# Minibinder substitutions against RraB

The target is the ribonuclease E inhibitor RraB, from the Terrabacteria group.

Target sequence: MSWLSKVLGGSKKQPSQQAAKGSLDQATLGQLARAGADLGKATDVVNYLYLPDEALAQEAGLELRSAGFAVQVRPAAKGPTWLARANKDMIPTAANIQQMREQFEGLASRLGGEYDGWEAAITR

Starting binder sequence: MSRRDLILEFELADGSRIIINFPRGALEALAAAERAGAPAKWWVRGDDPDERVPVTSAELRALLEQ

Structure prediction before any mutation:
Amino acid sequence: MSWLSKVLGGSKKQPSQQAAKGSLDQATLGQLARAGADLGKATDVVNYLYLPDEALAQEAGLELRSAGFAVQVRPAAKGPTWLARANKDMIPTAANIQQMREQFEGLASRLGGEYDGWEAAITR
Amino acid sequence: MSRRDLILEFELADGSRIIINFPRGALEALAAAERAGAPAKWWVRGDDPDERVPVTSAELRALLEQ
């Protein structure tokens, strides 16, 4: 086991997991376009990040607010974890979504949480 | 037995629509619709990439809570 992988990012990221999530994001963007969205226009994009307790969710919220997100922290709808629900207007290009995913997955890894995914309003 | 990745379309009470690609966030959206008392319409992605299958809120909750 390589200790360098732990030092460089807190947790090891496997390429196959990243590629699988990239395929889901591509399918989701395709569904947005199919539903009539103009992917060149800014729309409300909401991210769902789960943390083990309220304090960690509030800590994630502070970092995300500093990065420009509006954040709501509340108990998750299911299970014992806490939701950091973070949204902002953004143009949902593949590159922007990939960068966003990397940001949320990195935060989840550092705080021991789990990034679930995102939703987007259909803006024509 | 693996759970299918879900891509959902959700229609809000004001007629606007959102696309959701995650099972836990779908529970949050479902819970929000229930709190609002508003009718909600849900579709899941079928096996065919062009297929959209309507589901009730009860069916969706059952899928998400498996």
């Amino acid at each position: 086991m390589s200790w360098l992988s732990k030092v460089l990012g807190g947790s090891k990221k496997q390429p196959s997991q990243q590629a699988a999530k990239g395929s889901l994001d591509q399918a989701t963007l395709g569904q947005l376009a199919r539903a009539g969205a103009d992917l060149g226009k800014a729309t409300d994009v909401v991210n769902y990040l789960y943390l083990p307790d309220e304090a960690l969710a509030q800590e994630a919220g502070l970092e995300l607010r500093s990065a420009g997100f509006a954040v709501q922290v509340r108990p998750a709808a299911k299970g014992p974890t806490w939701l950091a629900r973070a949204n902002k207007d953004m143009i949902p290009t593949a590159a922007n979504i990939q960068q966003m995913r990397e940001q949320f997955e990195g935060l989840a890894s550092r705080l021991g949480g789990e990034y679930d995914g995102w939703e987007a309003a259909i803006t024509r | 037995m693996s759970r299918r990745d879900l891509i959902l379309e959700f229609e809000l009470a004001d007629g606007s629509r959102i696309i959701i690609n995650f099972p836990r966030g779908a529970l949050e959206a479902l819970a929000a619709a229930e709190r609002a008392g508003a009718p909600a319409k849900w579709w899941v992605r079928g096996d065919d990439p062009d297929e959209r299958v309507p589901v009730t809120s009860a069916e969706l909750r059952a899928l998400l809570e498996q």

All structures here, and all verdicts on whether a change helps, harms or preserves binding, are computed rather than measured.

## Trial 1: G25W

Does the binder bind the target better with G25W? No, it is predicted to bind worse. A bulky tryptophan replaces glycine in the binder's first helix, but neither version docks reliably, so contacts cannot explain the loss. The starting sequence remains the working design.

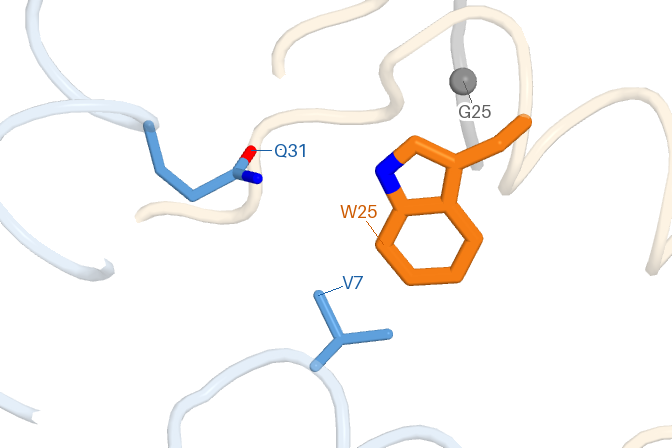
G25W near target V7 and Q31, with the old binder laid onto the new pose, the old side chain gray, the new one orange and target residues blue. Throughout, dashed lines are the polar contacts of just the one model drawn; the text counts only contacts that most of the models share.

## Trial 2: I19V and N21Q

Is I19V with N21Q a neutral change for binding? Yes, it is predicted to be neutral. One substitution shortens a side chain in the binder's second strand, and the other lengthens an amide in the following loop. The binder's placement stays uncertain, and neither is kept.

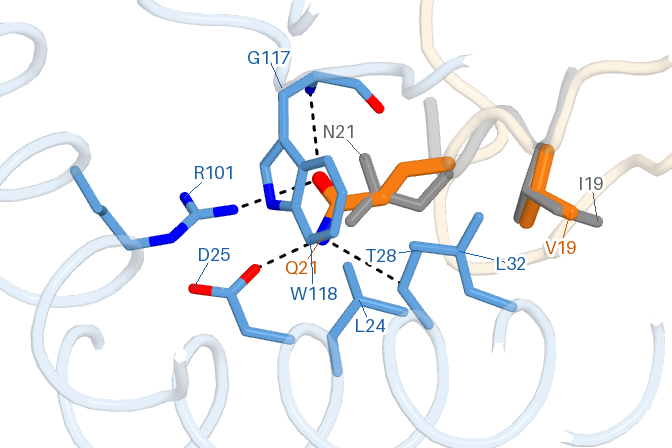
I19V and N21Q, with target residues including L24, T28, L32 and W118.

## Trial 3: E65Q

Should E65Q go into the affinity-maturation round? It is optional, as predicted binding seems unaffected. Removing a negative charge from the binder's second helix leaves the docking unresolved, and the working design keeps E65.

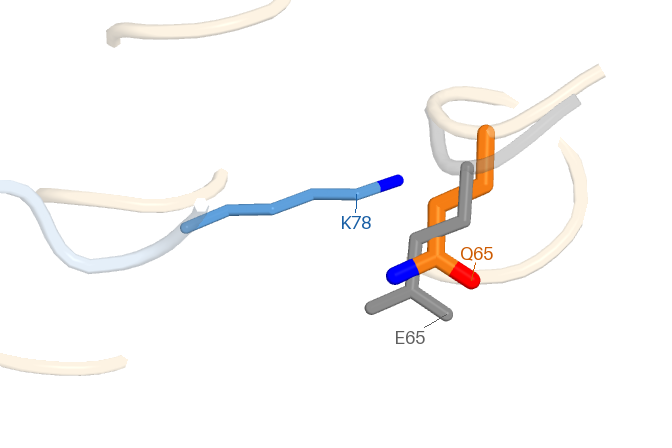
E65Q beside target K78.

## Trial 4: E28P

Does E28P improve binding? No, predicted binding is worse, and E28 stays. Proline lacks a backbone amide hydrogen and may distort the binder's first helix, though there is no dependable complex to check this against.

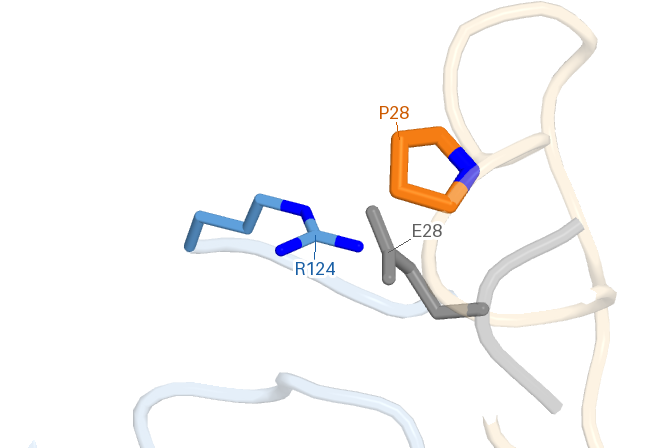
E28P near target R124, with the old binder laid onto the new pose.

## Trial 5: R24P

Is R24P neutral for binding? No, it is predicted to be detrimental and is dropped. It removes a positive charge and constrains the backbone early in the binder's first helix. With the docking unsettled, the cause is unclear.

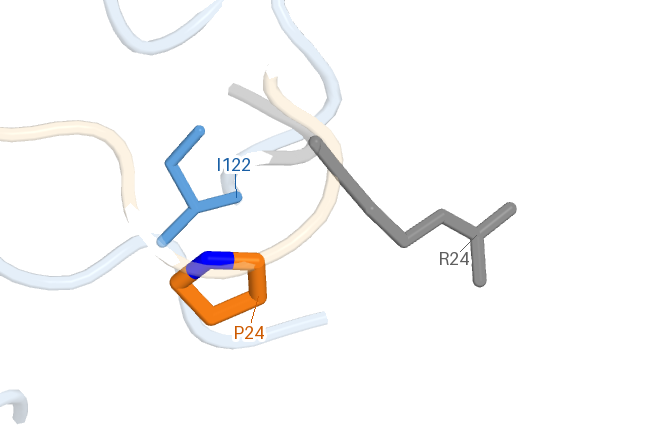
R24P near target I122, with the old binder laid onto the new pose.

## Trial 6: R35I

Should R35I go forward? No, it seems to undermine predicted binding. A branched hydrophobic residue replaces a charged one in the binder's first helix, and there are no trustworthy contacts to explain the result.

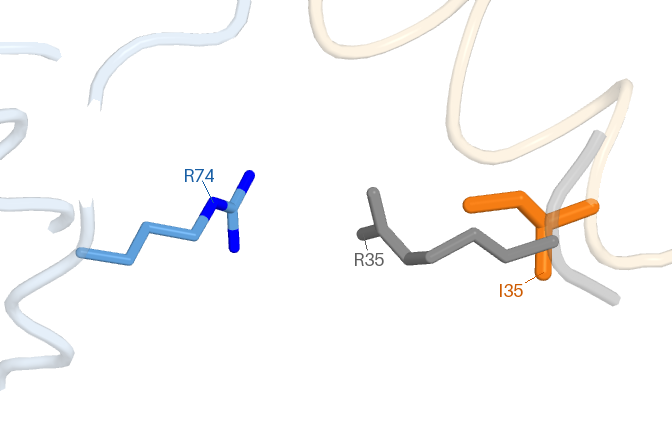
R35I beside target R74.

## Trial 7: I18W

Does the binder bind better with I18W? Yes, it is predicted to bind far better. It now takes a well-defined position, with W18 in its second strand lying against target D44, V46, E119, A120 and A121. The longer side chain probably covers this part of the target's sheet better than short, branched isoleucine can. I18W enters the working design.

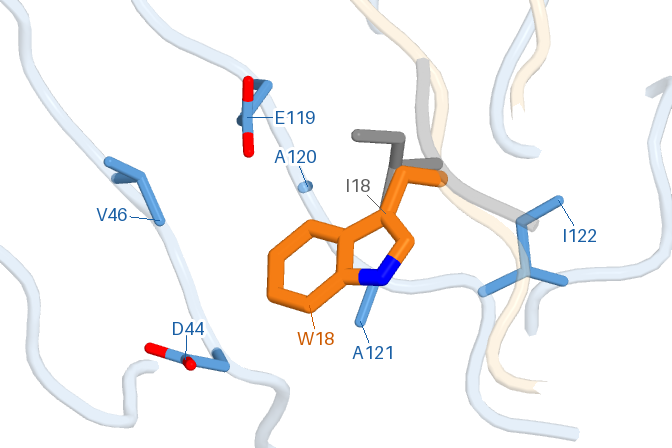
I18W with target D44, V46 and E119 through I122.

## Trial 8: R3I and A29R

Is R3I with A29R a neutral change? No, it is predicted to benefit binding, and both are kept. In a binder loop, position 3 merely trades a glancing contact with target L24 for one with L8. In the first helix, A29 only grazes target Y48 and E119, whereas R29 forms a salt bridge with E119, despite the nearby positive charge of target R85.

Elsewhere, binder I7 gains contact with target T28, binder V44 meets target W3, and binder N21 adds a hydrogen bond to the backbone of target W118. The salt bridge is a plausible contributor, but neither substitution is tested alone.

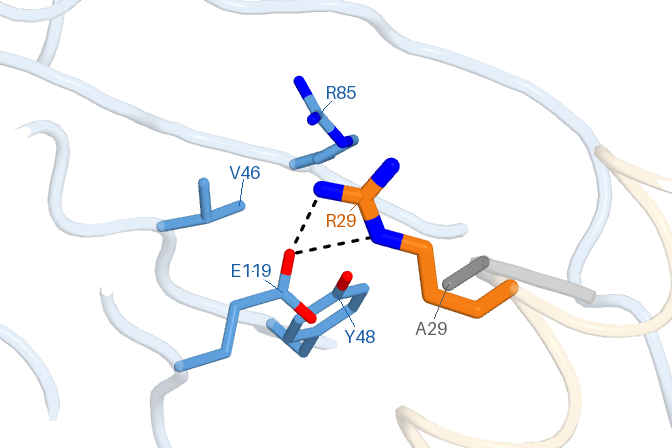
A29R with target V46, Y48, R85 and E119.

## Trial 9: N21Y and G25Y

Should N21Y and G25Y go into affinity maturation? No, predicted binding falls sharply. In the working design, loop residue N21 nestles against target L24, T28 and W118, hydrogen-bonding to T28 and the W118 backbone. The backbone of binder G25 bonds to target D116. With both tyrosines, the binder no longer docks reliably. The rings may crowd these close contacts, though the blame cannot be assigned to either one.

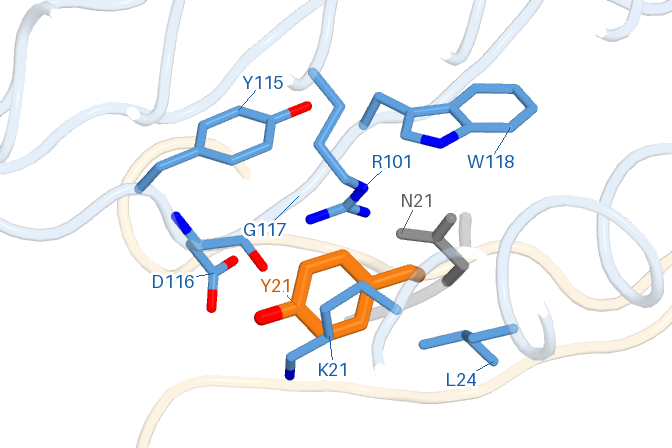
N21Y, with the variant laid onto the earlier design's pose, near target residues including L24, D116 and W118.

## Trial 10: F22S

Does F22S make the binder bind better? Yes, predicted binding improves. Binder loop residue F22 rests on target D116 and G117. Serine keeps both contacts, adds target Y48 and hydrogen-bonds to D116. The backbone of binder R24 also gains hydrogen bonds to target Y50 and D116, although binder W18 loses target V46. A small polar side chain probably lets the loop and helix settle closer around the aspartate. F22S joins the working design.

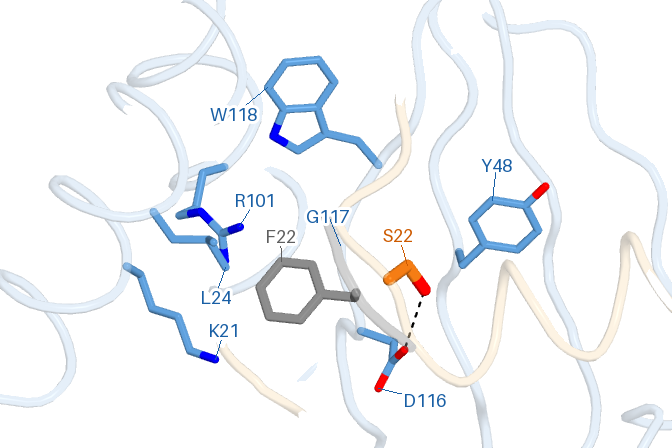
F22S with target residues including Y48, D116, G117 and W118.

## Trial 11: L12D

Is L12D neutral as far as binding goes? Yes, by prediction it is. Neither leucine nor aspartate at this position in the binder's first strand makes lasting contact with the target, which may explain the tolerance. L12 stays.

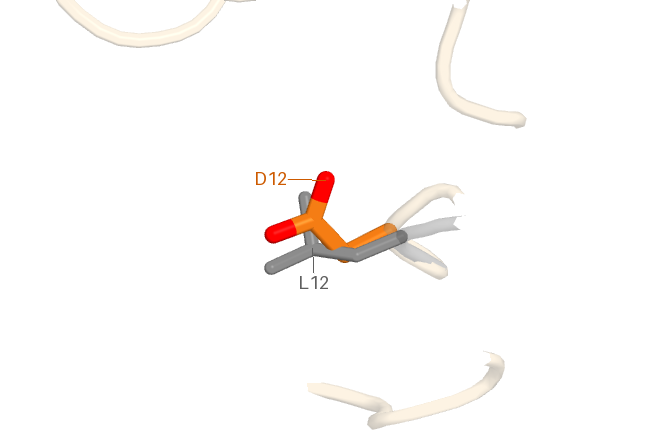
L12D, with no target residue close enough to be drawn.

## Trial 12: S22Y

Does S22Y belong in the maturation round? No, it is expected to weaken binding. Tyrosine still touches target D116 but loses the hydrogen bond to it, along with the contacts to target Y48 and G117. The backbone bonds from binder R24 to target Y50 and D116 also vanish, while binder W18 regains target V46. This echoes F22 and suggests that an aromatic ring is too bulky here, even with a hydroxyl. S22 stays.

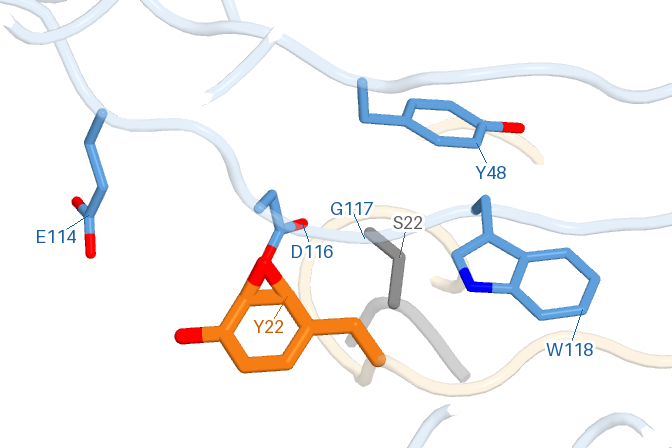
S22Y with target Y48, E114, D116, G117 and W118.

## Trial 13: P23G and E28A

Do P23G and E28A improve binding? No, it is predicted to be about the same. In the binder's first helix, E28 forms a salt bridge with target R74 and hydrogen bonds to target Y50 and the A77 backbone. Alanine only brushes this patch. Meanwhile, binder G23 makes a backbone hydrogen bond to target D116, which proline hardly reaches. Gains may offset losses, or E28 may matter less than its contacts imply. Neither substitution is kept.

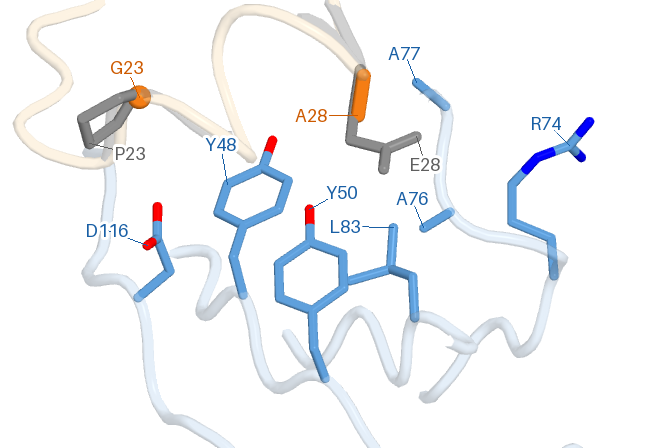
P23G and E28A with target residues including Y50, R74, A77 and D116.

## Trial 14: R24Y

Is R24Y a neutral change? Yes, computed binding holds steady. Tyrosine gives up arginine's salt bridge to target E114 and its hydrogen bonds to target T81 and the K78 backbone, leaning against K78 instead. Its own backbone still bonds to target Y50 and D116, so the backbone may matter more here than the charge. R24 stays.

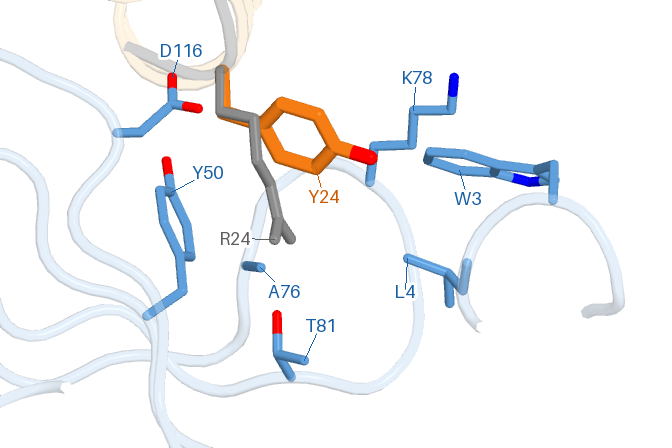
R24Y with target residues including Y50, K78, T81 and D116.

## Trial 15: I19W

Should I19W go forward? It is optional, since modelled binding seems unaffected. Both residues lie against target Q31, L32 and I122 and pair backbone to backbone with target A120. Contacts shift elsewhere, but this strand position appears to accept either hydrophobic side chain. The working design keeps I19.

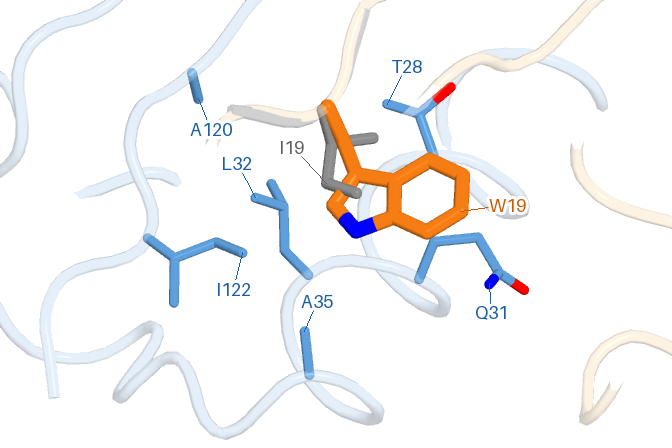
I19W with target T28, Q31, L32, A35, A120 and I122.

## Trial 16: W18M and E59V

Does the binder bind better with W18M and E59V? No, the prediction is about the same. Methionine retains target A120 and A121 but loses D44 and E119, hinting that reaching the alanines is what counts. In the binder's second helix, E59V removes a marginal contact with target W3. The two effects cannot be separated, and neither substitution is kept.

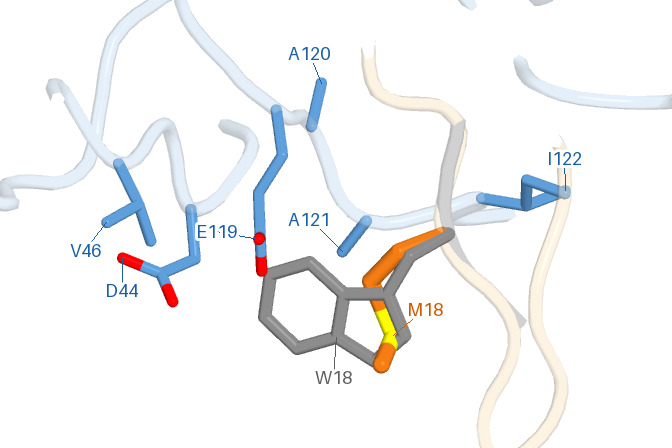
W18M with target D44, V46 and E119 through I122.

## Trial 17: R17E

Is R17E neutral for binding? Yes, it is predicted to be. In the binder's second strand, glutamate turns a like-charge encounter with target R124 into a salt bridge, but loses a hydrogen bond to the backbone of target A35. These may cancel, while backbone pairing with target I122 persists. R17 stays.

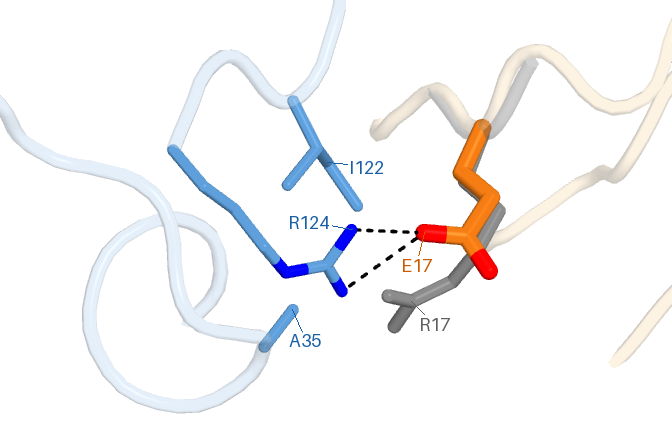
R17E with target A35, I122 and R124.

## Trial 18: F10Y

Should F10Y enter affinity maturation? It is optional, with no clear change in predicted binding. The ring in the binder's first strand still touches target E119, and the new hydroxyl hydrogen-bonds to it, perhaps only replacing bonds to water. F10 stays.

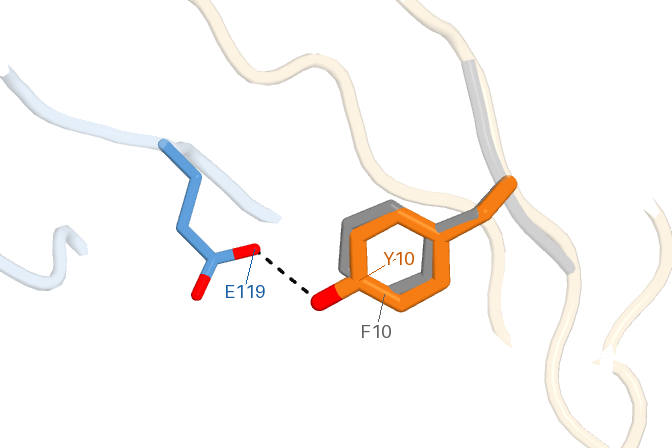
F10Y beside target E119.

## Trial 19: I20N

Does I20N improve binding? No, it is expected to remain about the same. Asparagine in the binder's second strand keeps isoleucine's contact with target E119 and adds a hydrogen bond. The cost of taking polar groups out of water may absorb the gain. I20 stays.

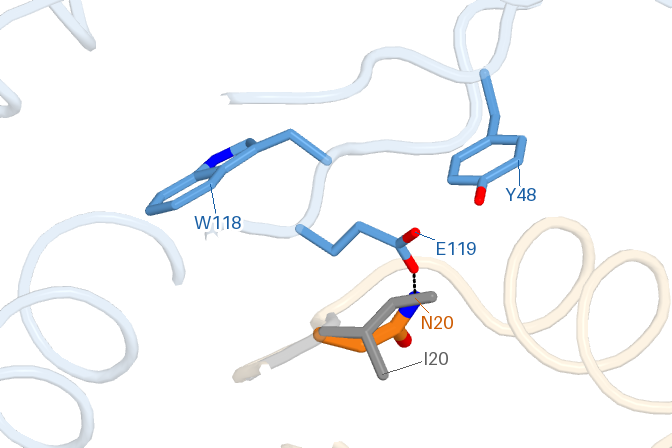
I20N with target Y48, W118 and E119.

## What this target wants from a binder

The best design carries R3I, I18W, F22S and A29R. It has a confidently modelled interface and is predicted to bind far better than the start.

Final binder sequence: MSIRDLILEFELADGSRWIINSPRGALERLAAAERAGAPAKWWVRGDDPDERVPVTSAELRALLEQ

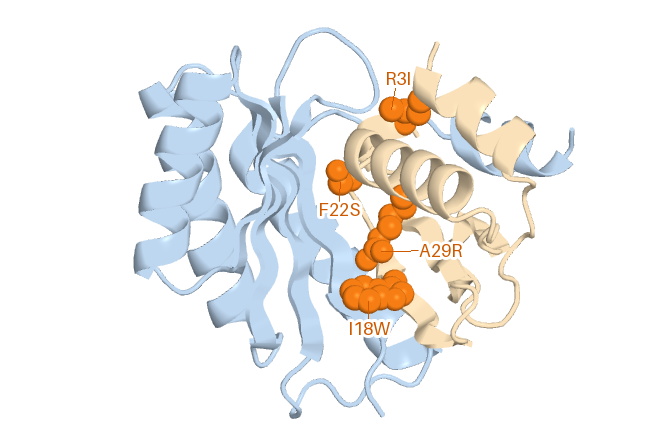
The whole final complex, with the target pale blue, the binder pale orange and side chains that differ from the start as orange spheres.

The predictions favor a binder strand, positions 17 to 19, that pairs with the backbone of target A120 and I122. Binder position 18 does best with a long hydrophobic side chain over target A120 and A121: tryptophan, or methionine on the evidence of a paired trial. In the following loop, they favor compact polar residues, with N21 against target T28 and W118, and S22 against target D116. Binder R29, facing target E119, is favored together with I3.

The predictions argue against aromatic rings at binder position 22, tryptophan at 25, paired tyrosines at 21 and 25, proline at 24 or 28, and isoleucine at 35. Binder positions 10, 12, 17, 19 and 20 tolerate the substitutions tried, and an extra hydrogen bond or salt bridge does not necessarily improve predicted binding.